# Nanobody substitutions against C3NG28

The target is the protein with UniProt accession C3NG28.

Target sequence: MLIIIRPSGEIALKSPRSRRNFEHTLANNIRSVIKEGKIWRSQGVLFLEVNDNNKNIEELSKVFGIASFSPVMSIKSYNNNLEDIINKAKEVFAEIVKGKIFSVRAKRIGSHNFTSLDVQRKVGEALYPFSRGVNLENPEVEVFIEIRNDVAYFYYKIIKGPRGLPVGVAGKTVVLFSGGIDSPVATWMMMKRGSIPVILNFNLGGSVHRKFVLEELSVLRKWSGGHKLKLFIVNGTDVLIKLSQIEKRNRVVMLKRVMYKVAERLCDKANAKSITTGESLSQVSSQTMTNLYVTEYGIKYPIFRPLIGFDKEEIVELARKIGTYEYSIKLPEYCAISTKARTSVELDEVLKDEENLNIDYEKVLENSEVIEI

Starting nanobody, numbered sequentially along the chain: EVQLVESGGGLVKPGGSLRLSCAASGFTFSRKFAAWFRQAPGKEREFVSQIYTTGDTNYADSVKGRFTISRDNAKNSLYLQMNSLRAEDTAVYYCARWGRYVEDLMDIWGQGTLVTVSS

Predicted structure:
């Protein structure tokens, strides 16, 4: 089975050098996901030759950088032989248009002795006897002929891809991955922009917490373009013990500051240039404008919050689409994110508390468990 | 009134065993994380073991394989079984409550029970 793969339109707009790099990365990602396929680039598209099965279609639908793809039939259109194109179109499309109102769309790349309109008209005439008629504005079925130099491609399916950029083109980001509903969605969104996530999890919920984080990452692994996901698990117990020494109202923001500071060290270690969180503005009291300002104060890497403007229900919709929702809702509640009380904090108090706690963030990271998924 | 009361400490020879108990009143352990800590003379208080609401356990490396934390929900009590005791296990042992919310972490401590491991 031959498939035409159309890169995201954003890739096509890149400079020639950047476009080649992005297309090459996309091809490598597809090669990593589709194990027994042959892939090559040609004039702004990718071709994939692979065994016909639904698993390959499903996997291809999760590769960021793909706008759409189509299974095709093809012939060599030797010396502008339009009659061969017409005959093949009948073979491929007769059953597809049978008893239906249809249209033909044709596209040409290269030099030919006929126009795209000639192809549309002639093929339409040849298919008409099998059909119920033609309607260019509102057909029941649309068939496509794409002529690239001396090869004609025939298809009637256009399968949507996830768009975005190929995972790997945008460098690494350290994701603070709690395993709730929001952090897997934030991870997915960063992969959609071509970033490789390095996962940092503060385990506050024991083996059950660890189990469902691993399951969520197995789901996200299907979207990573063949890139493995590196997980750093920090035992949060030592951090929580230290937090018991400060005022209750400061503990949630301080916990997040500790997470950000450990994430900084992981950025250095993993050569990542940003930290990503699943935080939305005002979703909980610890995520007010003031509290987020205090949480990130003095952090040397940019903090990306891809969900900052998202409603909770919108996040849930994405989590269902991605496939992580069913695991996220099984996580037991634990103390890291939830609060019973107002958590309005003062910057100077938090900084003084942080100085007094004197946490060795490097050591916290060094004691992590490292897993590759 | 929320209270934690430890018991079971004492003098024991190296290689011996002790079982510590912690009785809770005013709240239920089954809905809270619970933990044991210890403090040796001249040292900072250190984590020993915790038990999560799900029943999972976590241990400091220095006691792993020798100590076992457990909970009896019917008696609203926490236990620490200490086997193969060593001189470095000598400390005052404390029971602490761990809440679901960060505000409730380690707010309630017992008075402690002394464990002395000596020849």
């Amino acid at each position: 089975m031959l498939i035409i793969i159309r890169p995201s339109g954003e890739i096509a707009l890149k400079s020639p050098r950047s476009r080649r790099n992005f297309e090459h990365t996309l091809a490598n990602n597809i090669r990593s996901v589709i194990k027994e396929g042959k892939i090559w680039r040609s004039q702004g598209v990718l071709f994939l030759e692979v065994n016909d099965n639904n698993k390959n279609i499903e996997e291809l639908s999760k590769v960021f950088g793909i706008a759409s793809f189509s299974p095709v039939m093809s012939i060599k259109s030797y010396n502008n032989n339009l009659e061969d194109i017409i005959n093949k179109a009948k073979e491929v499309f007769a059953e597809i248009v049978k008893g239906k109102i249809f249209s033909v769309r044709a596209k040409r790349i290269g030099s030919h002795n006929f126009t795209s309109l000639d192809v549309q008209r002639k093929v339409g005439e040849a298919l008409y006897p099998f059909s119920r008629g033609v309607n260019l504005e509102n057909p029941e079925v649309e068939v496509f002929i794409e002529i690239r130099n001396d090869v004609a491609y025939f298809y009637y399916k256009i399968i949507k891809g996830p768009r975005g950029l190929p995972v790997g083109v945008a460098g690494k980001t350290v994701v603070l991955f709690s395993g709730g509903i929001d952090s897997p969605v934030a991870t997915w969104m960063m992969m959609k922009r071509g970033s490789i996530p390095v996962i940092l999890n503060f385990n506050l919920g024991g083996s059950v917490h660890r189990k469902f984080v691993l399951e969520e990452l197995s789901v996200l692994r299907k979207w990573s373009g063949g890139h493995k996901l590196k997980l750093f698990i920090v035992n949060g117990t030592d951090v929580l013990i230290k937090l018991s020494q400060i005022e209750k109202r400061n503990r949630v923001v301080m916990l997040k500051r500790v997470m950000y500071k450990v994430a900084e060290r992981l950025c250095d270690k993993a050569n990542a240039k940003s930290i990503t969180t699943g935080e939305s503005l005002s979703q909980v009291s610890s995520q007010t404008m003031t509290n987020l300002y205090v949480t990130e104060y003095g952090i040397k890497y940019p903090i990306f919050r891809p969900l900052i403007g998202f409603d909770k229900e919108e996040i849930v919709e994405l989590a269902r689409k991605i496939g992580t929702y069913e695991y996220s809702i099984k996580l037991p509640e634990y103390c890291a994110i939830s609060t019973k009380a107002r958590t309005s904090v003062e910057l100077d108090e938090v900084l003084k508390d942080e100085e007094n706690l004197n946490i060795d963030y490097e050591k916290v990271l060094e004691n992590s468990e490292v897993i590759e998924i | 009134e929320v209270q934690l009361v430890e018991s079971g400490g004492g003098l024991v020879k190296p290689g011996g065993s002790l079982r510590l108990s912690c009785a809770a009143s005013g709240f239920t352990f089954s809905r809270k994380f619970a933990a044991w800590f210890r403090q040796a003379p001249g040292k900072e208080r250190e984590f020993v073991s915790q038990i999560y609401t799900t029943g999972d356990t976590n241990y400091a490396d220095s006691v792993k394989g020798r100590f076992t934390i457990s909970r009896d929900n019917a008696k609203n009590s926490l236990y620490l079984q200490m086997n193969s005791l060593r001189a470095e296990d000598t400390a005052v042992y404390y029971c602490a409550r761990w809440g679901r919310y960060v505000e409730d972490l380690m707010d309630i401590w017992g008075q402690g029970t002394l464990v002395t491991v000596s020849s």

All structures and binding effects described here are computed predictions, and none has been measured.

## 1. Design D56V, D104W, L105V

What happens when D56V in CDR2 joins D104W and L105V in CDR3?

Result: The combination is predicted to be highly damaging, so the starting nanobody remains the reference for comparison. There, binder Asp56 hydrogen-bonds to target Ser207 and Val208, binder Asp104 grazes target Arg251, and binder Leu105 rests against target Leu240. The variant cannot be placed reliably, and no single substitution can be blamed.

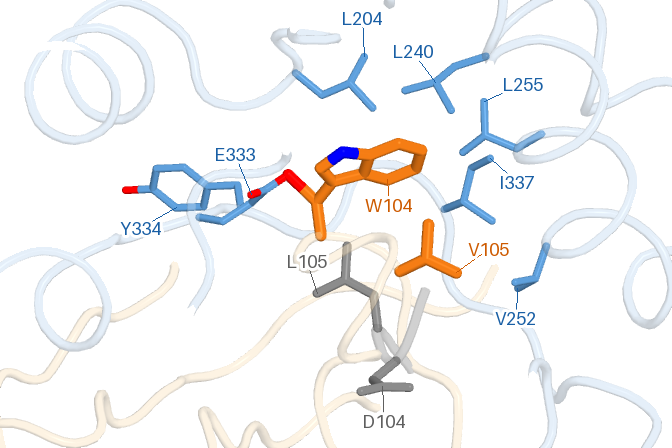
D104W and L105V, with the old binder overlaid on the new pose: old side chains gray, new ones orange, and target residues including Leu240, Val252 and Tyr334 blue. These views use one predicted model apiece and draw its polar contacts as dashes; only those that persist from model to model count as bonds in the text.

## 2. Design Q50M, W98S

How does the nanobody fare with Q50M in CDR2 and W98S in CDR3?

Result: The pair is predicted to be tolerated, with no clear gain, and the reference stays. Binder Met50 touches target Thr237 where glutamine made a hydrogen bond. Binder Ser98 loses tryptophan's contacts with target Thr237, Leu240 and Ile241. New hydrogen bonds, from binder Tyr52 to target Thr237 and from the binder's Thr53 backbone to target Tyr334, may compensate.

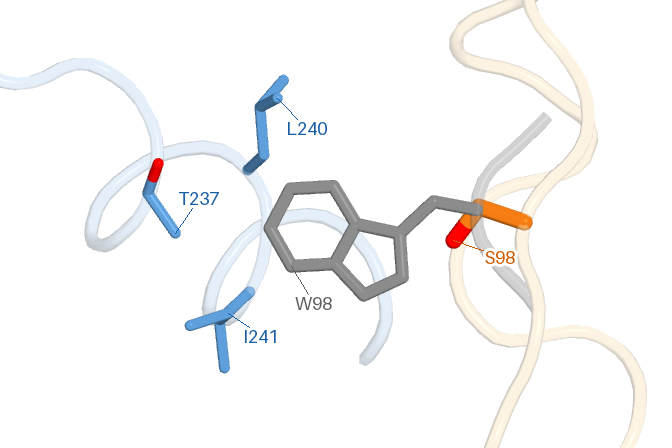
W98S beside target Thr237, Leu240 and Ile241.

## 3. Design Q50R, N58T, Y101N

What follows from Q50R and N58T in CDR2, together with Y101N in CDR3?

Result: The modelled interaction gets much weaker, and the reference is kept. In the reference, binder Gln50 and Asn58 both hydrogen-bond to target Thr237, while binder Tyr101 lies against target Ser338 and Thr339. Without a dependable pose for the variant, it is unclear which change matters most.

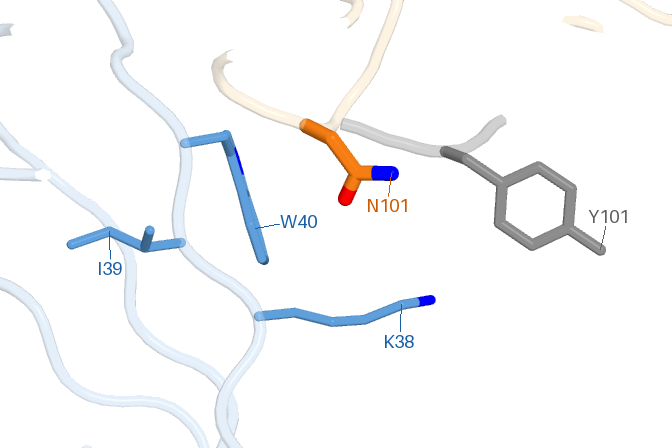
Y101N near target Lys38, Ile39 and Trp40, with the old binder overlaid on the new pose.

## 4. Design Q50K, N58H, V102I

What do Q50K and N58H in CDR2 do alongside V102I in CDR3?

Result: Together they are predicted to boost binding, and all three enter the reference. Binder Lys50 gives up glutamine's hydrogen bond and only brushes target Leu204 and Thr237. Binder His58 contacts target Thr237 but hydrogen-bonds to Asn235 instead. The larger binder Ile102 stays against target Arg251 and Val252, while its backbone pairing moves from target Cys335 to Ser338. The credit belongs to the set.

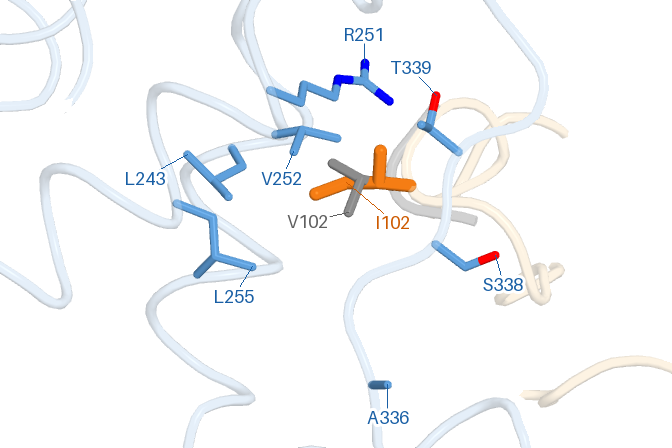
V102I among target residues including Arg251, Val252, Leu255 and Ser338.

## 5. Design H58N, I102V, D104Y

What if H58N and I102V restore two starting residues while D104Y changes CDR3?

Result: This design is far less likely to bind, by the model, and is set aside. It replaces binder His58 and Ile102, along with Asp104, which in the reference forms a salt bridge with target Lys340. Losing that charge pair may contribute, but no trustworthy pose emerges and the reversions cloud the comparison.

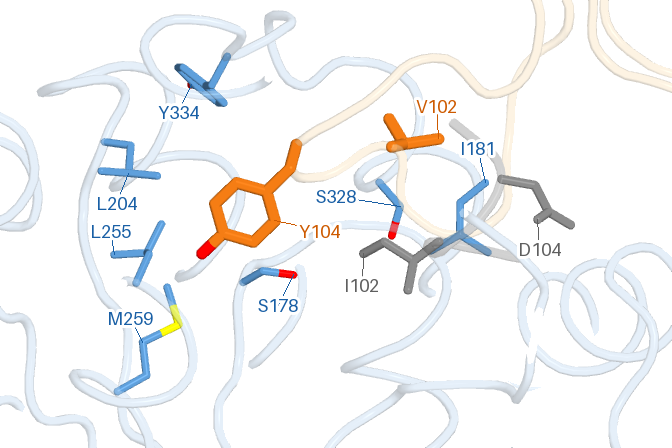
I102V and D104Y near target Leu204, Leu255 and Tyr334, with the old binder overlaid on the new pose.

## 6. Design K50S

What is the effect of K50S alone in CDR2?

Result: It is computed to be strongly unfavorable, so Lys50 stays. Binder Lys50 only skims target Leu204 and Thr237, yet the serine variant has no reliable placement. Such light contacts do not explain the loss. Since glutamine and methionine also appear workable, a long side chain may matter, although the combination containing arginine fares badly.

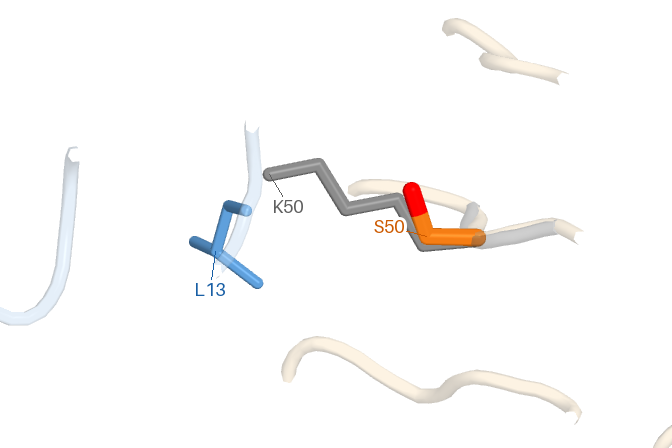
K50S near target Leu13, with the old binder overlaid on the new pose.

## 7. Design K32Y

How does K32Y in CDR1 compare with the reference?

Result: The modelled interaction gets much stronger, and this design becomes the reference. Neither lysine nor tyrosine at binder position 32 touches the target consistently, so direct contact cannot explain the gain. Elsewhere, binder Lys50 settles against target Thr237, and binder His58 switches its hydrogen bond from target Asn235 to Asp238. An indirect effect on loop shape is one possibility.

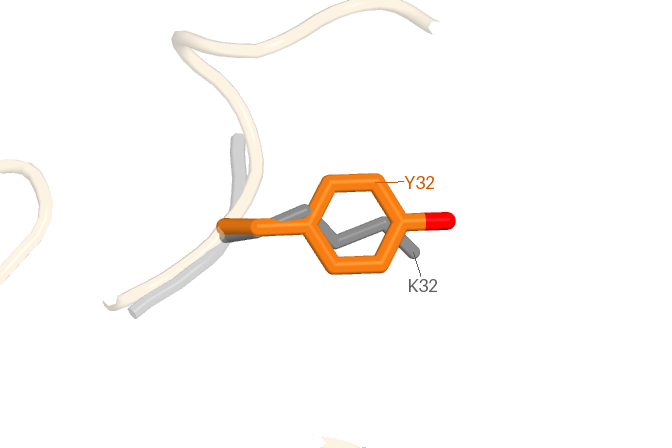
K32Y, with the old binder overlaid on the new pose and no target residue close enough to draw.

## 8. Design D56S

What does D56S do in CDR2?

Result: It is predicted to be tolerated, leaving binding about level, and the reference keeps Asp56. Binder Ser56 still touches target Ser207 and hydrogen-bonds to its backbone, though aspartate's bond to the side chain is gone. This suggests that a small polar group suffices here, even without a charge.

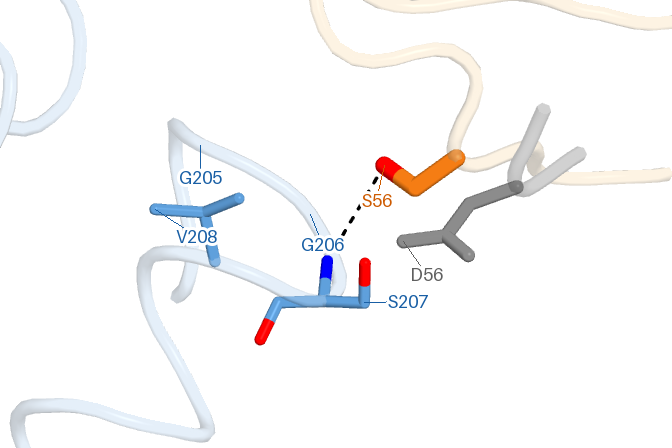
D56S beside target Gly205, Gly206, Ser207 and Val208.

## 9. Design F33M

What comes of F33M in CDR1?

Result: The substitution is predicted to diminish binding and is not kept. Binder Met33 contacts target Tyr334, as phenylalanine does, but binder Phe47 and Lys50 lose their packing against target Thr237. A flexible chain may support this arrangement less well than a rigid aromatic ring.

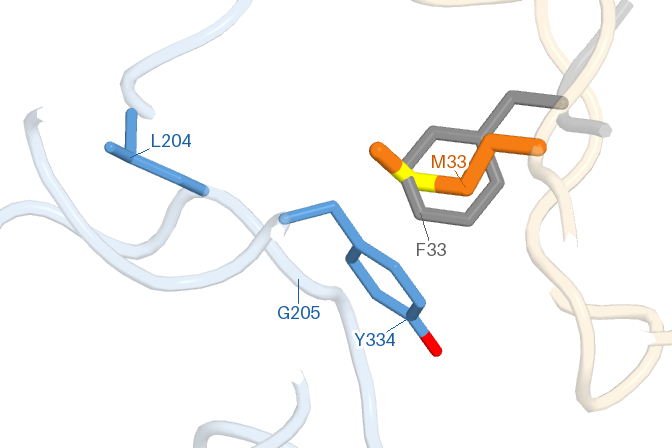
F33M beside target Leu204, Gly205 and Tyr334.

## 10. Design F33H

How does F33H fare at the same position?

Result: It is computed to be probably unfavorable, and the reference stands. Binder His33 still meets target Tyr334, while binder Ile102 loses contact with target Ile337, among other shifts. The smaller, more polar ring may be a poorer partner for the target's tyrosine.

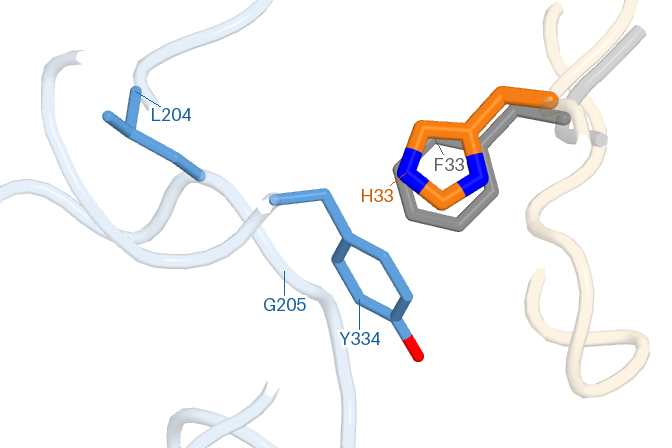
F33H beside target Leu204, Gly205 and Tyr334.

## 11. Design F33Y

What does F33Y do there?

Result: It is predicted to be slightly advantageous, and Tyr33 joins the reference. Binder Tyr33 keeps phenylalanine's packing against target Tyr334 and adds a hydrogen bond to it through its own backbone. Binder Trp98 and Arg100 also gain contacts with that tyrosine. Taken with methionine and histidine, this suggests a preference for a six-membered aromatic ring.

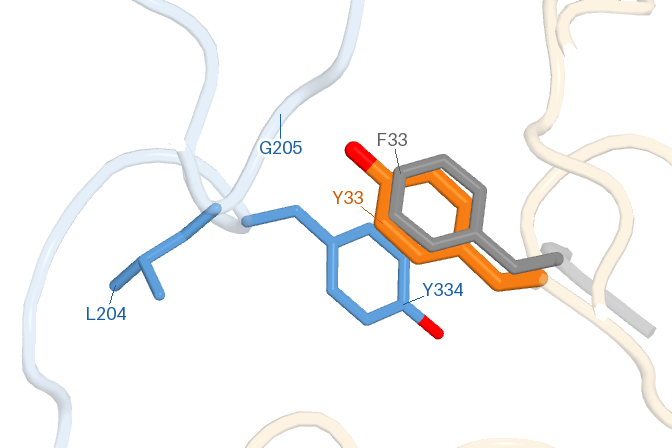
F33Y beside target Leu204, Gly205 and Tyr334.

## 12. Design R31M, Y33M, W98F

What happens with R31M and Y33M in CDR1 plus W98F in CDR3?

Result: The trio is predicted to diminish binding sharply and is dropped. The pose shifts, and binder Met31 loses arginine's faint contact with target Tyr334. Binder Met33 meets target Cys335 instead of Tyr334, and binder Phe98 retains none of tryptophan's steady contacts. Methionine at position 33 is already unfavorable alone in the model, but its share here is unknown.

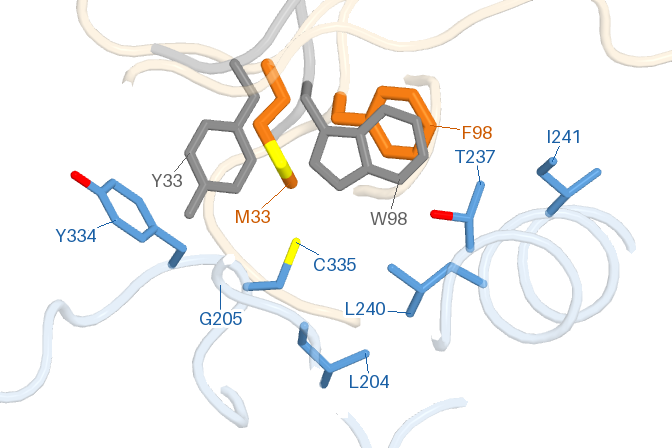
W98F and Y33M with target residues including Thr237, Leu240, Ile241, Tyr334 and Cys335.

## 13. Design E103Q

How does the interface respond to E103Q in CDR3?

Result: The modelled interaction gets weaker, so Glu103 is retained. Binder Gln103 still contacts target Lys248 and Arg251, but its hydrogen bond to the target backbone moves from Lys340 to Ser338. Binder Arg100 also loses its salt bridge with target Glu333. A negative charge plausibly suits this basic patch better than a neutral amide.

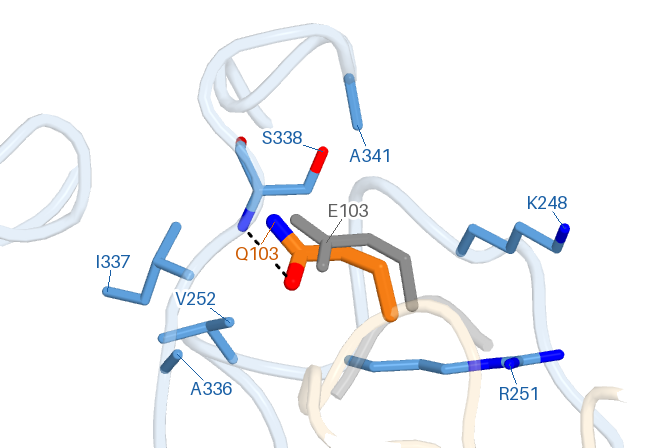
E103Q among target residues including Lys248, Arg251, Ile337 and Ser338.

## 14. Design R100N, D104Q

What is the effect of pairing R100N with D104Q in CDR3?

Result: The design is less likely to bind, by the model, and the reference is unchanged. Binder Asn100 stays against target Tyr334 but lacks arginine's salt bridge with target Glu333. Binder Gln104 merely grazes target Lys340, whereas aspartate pairs with both Lys248 and Lys340. Lost charge pairing is a likely cause, though the two effects cannot be separated.

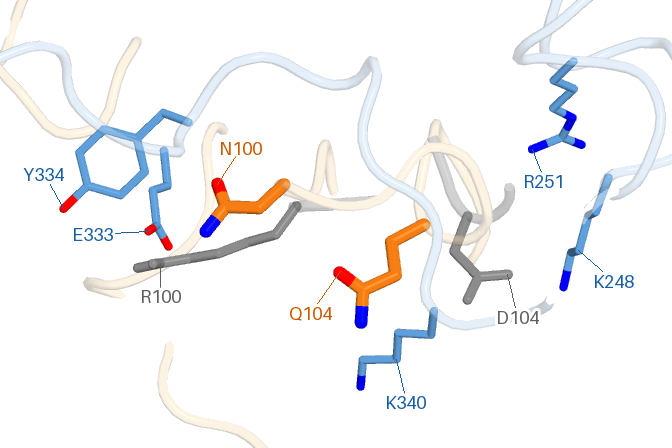
R100N and D104Q with target Lys248, Arg251, Glu333, Tyr334 and Lys340.

## What does this target want from a binder?

Design 11 ranks highest, carrying K32Y, F33Y, Q50K, N58H and V102I. It has a confidently modelled interface and is predicted to bind far better than the start.

Final sequence: EVQLVESGGGLVKPGGSLRLSCAASGFTFSRYYAAWFRQAPGKEREFVSKIYTTGDTHYADSVKGRFTISRDNAKNSLYLQMNSLRAEDTAVYYCARWGRYIEDLMDIWGQGTLVTVSS

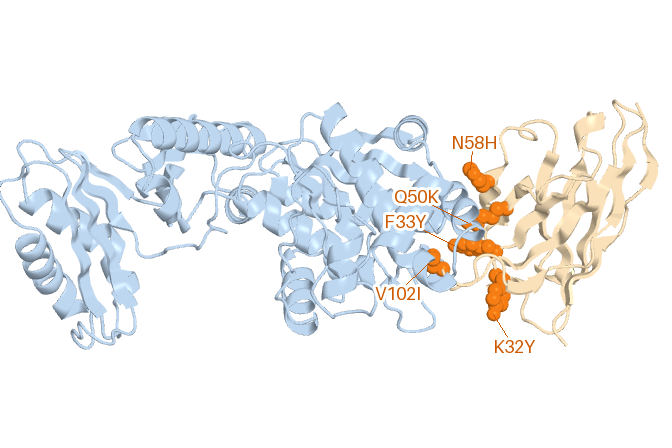
The whole final complex, with the target pale blue, the binder pale orange and side chains that differ from the start as orange spheres.

The predictions favor nonpolar packing on the target's helices: binder Phe47, Trp98 and Leu105 cover target Thr237, Leu240 and Ile241, while binder Ile102 meets target Val252 and Leu255. In CDR1, they favor tyrosine or phenylalanine at position 33 against target Tyr334, and Tyr32 despite its lack of steady contact.

In CDR2, they favor binder Lys50 and His58 around target Thr237 and Asp238, with a small hydrogen-bonding residue at binder position 56 facing target Ser207. In CDR3, they favor complementary charges: binder Arg100 opposite target Glu333, and binder Glu103 and Asp104 beside target Lys248 and Lys340.

On the binder, the predictions argue against serine at 50, methionine and probably histidine at 33, glutamine at 103, and neutralizing 100 and 104 together. Bulky aromatics at 104 also deserve caution, although they appear only alongside other substitutions.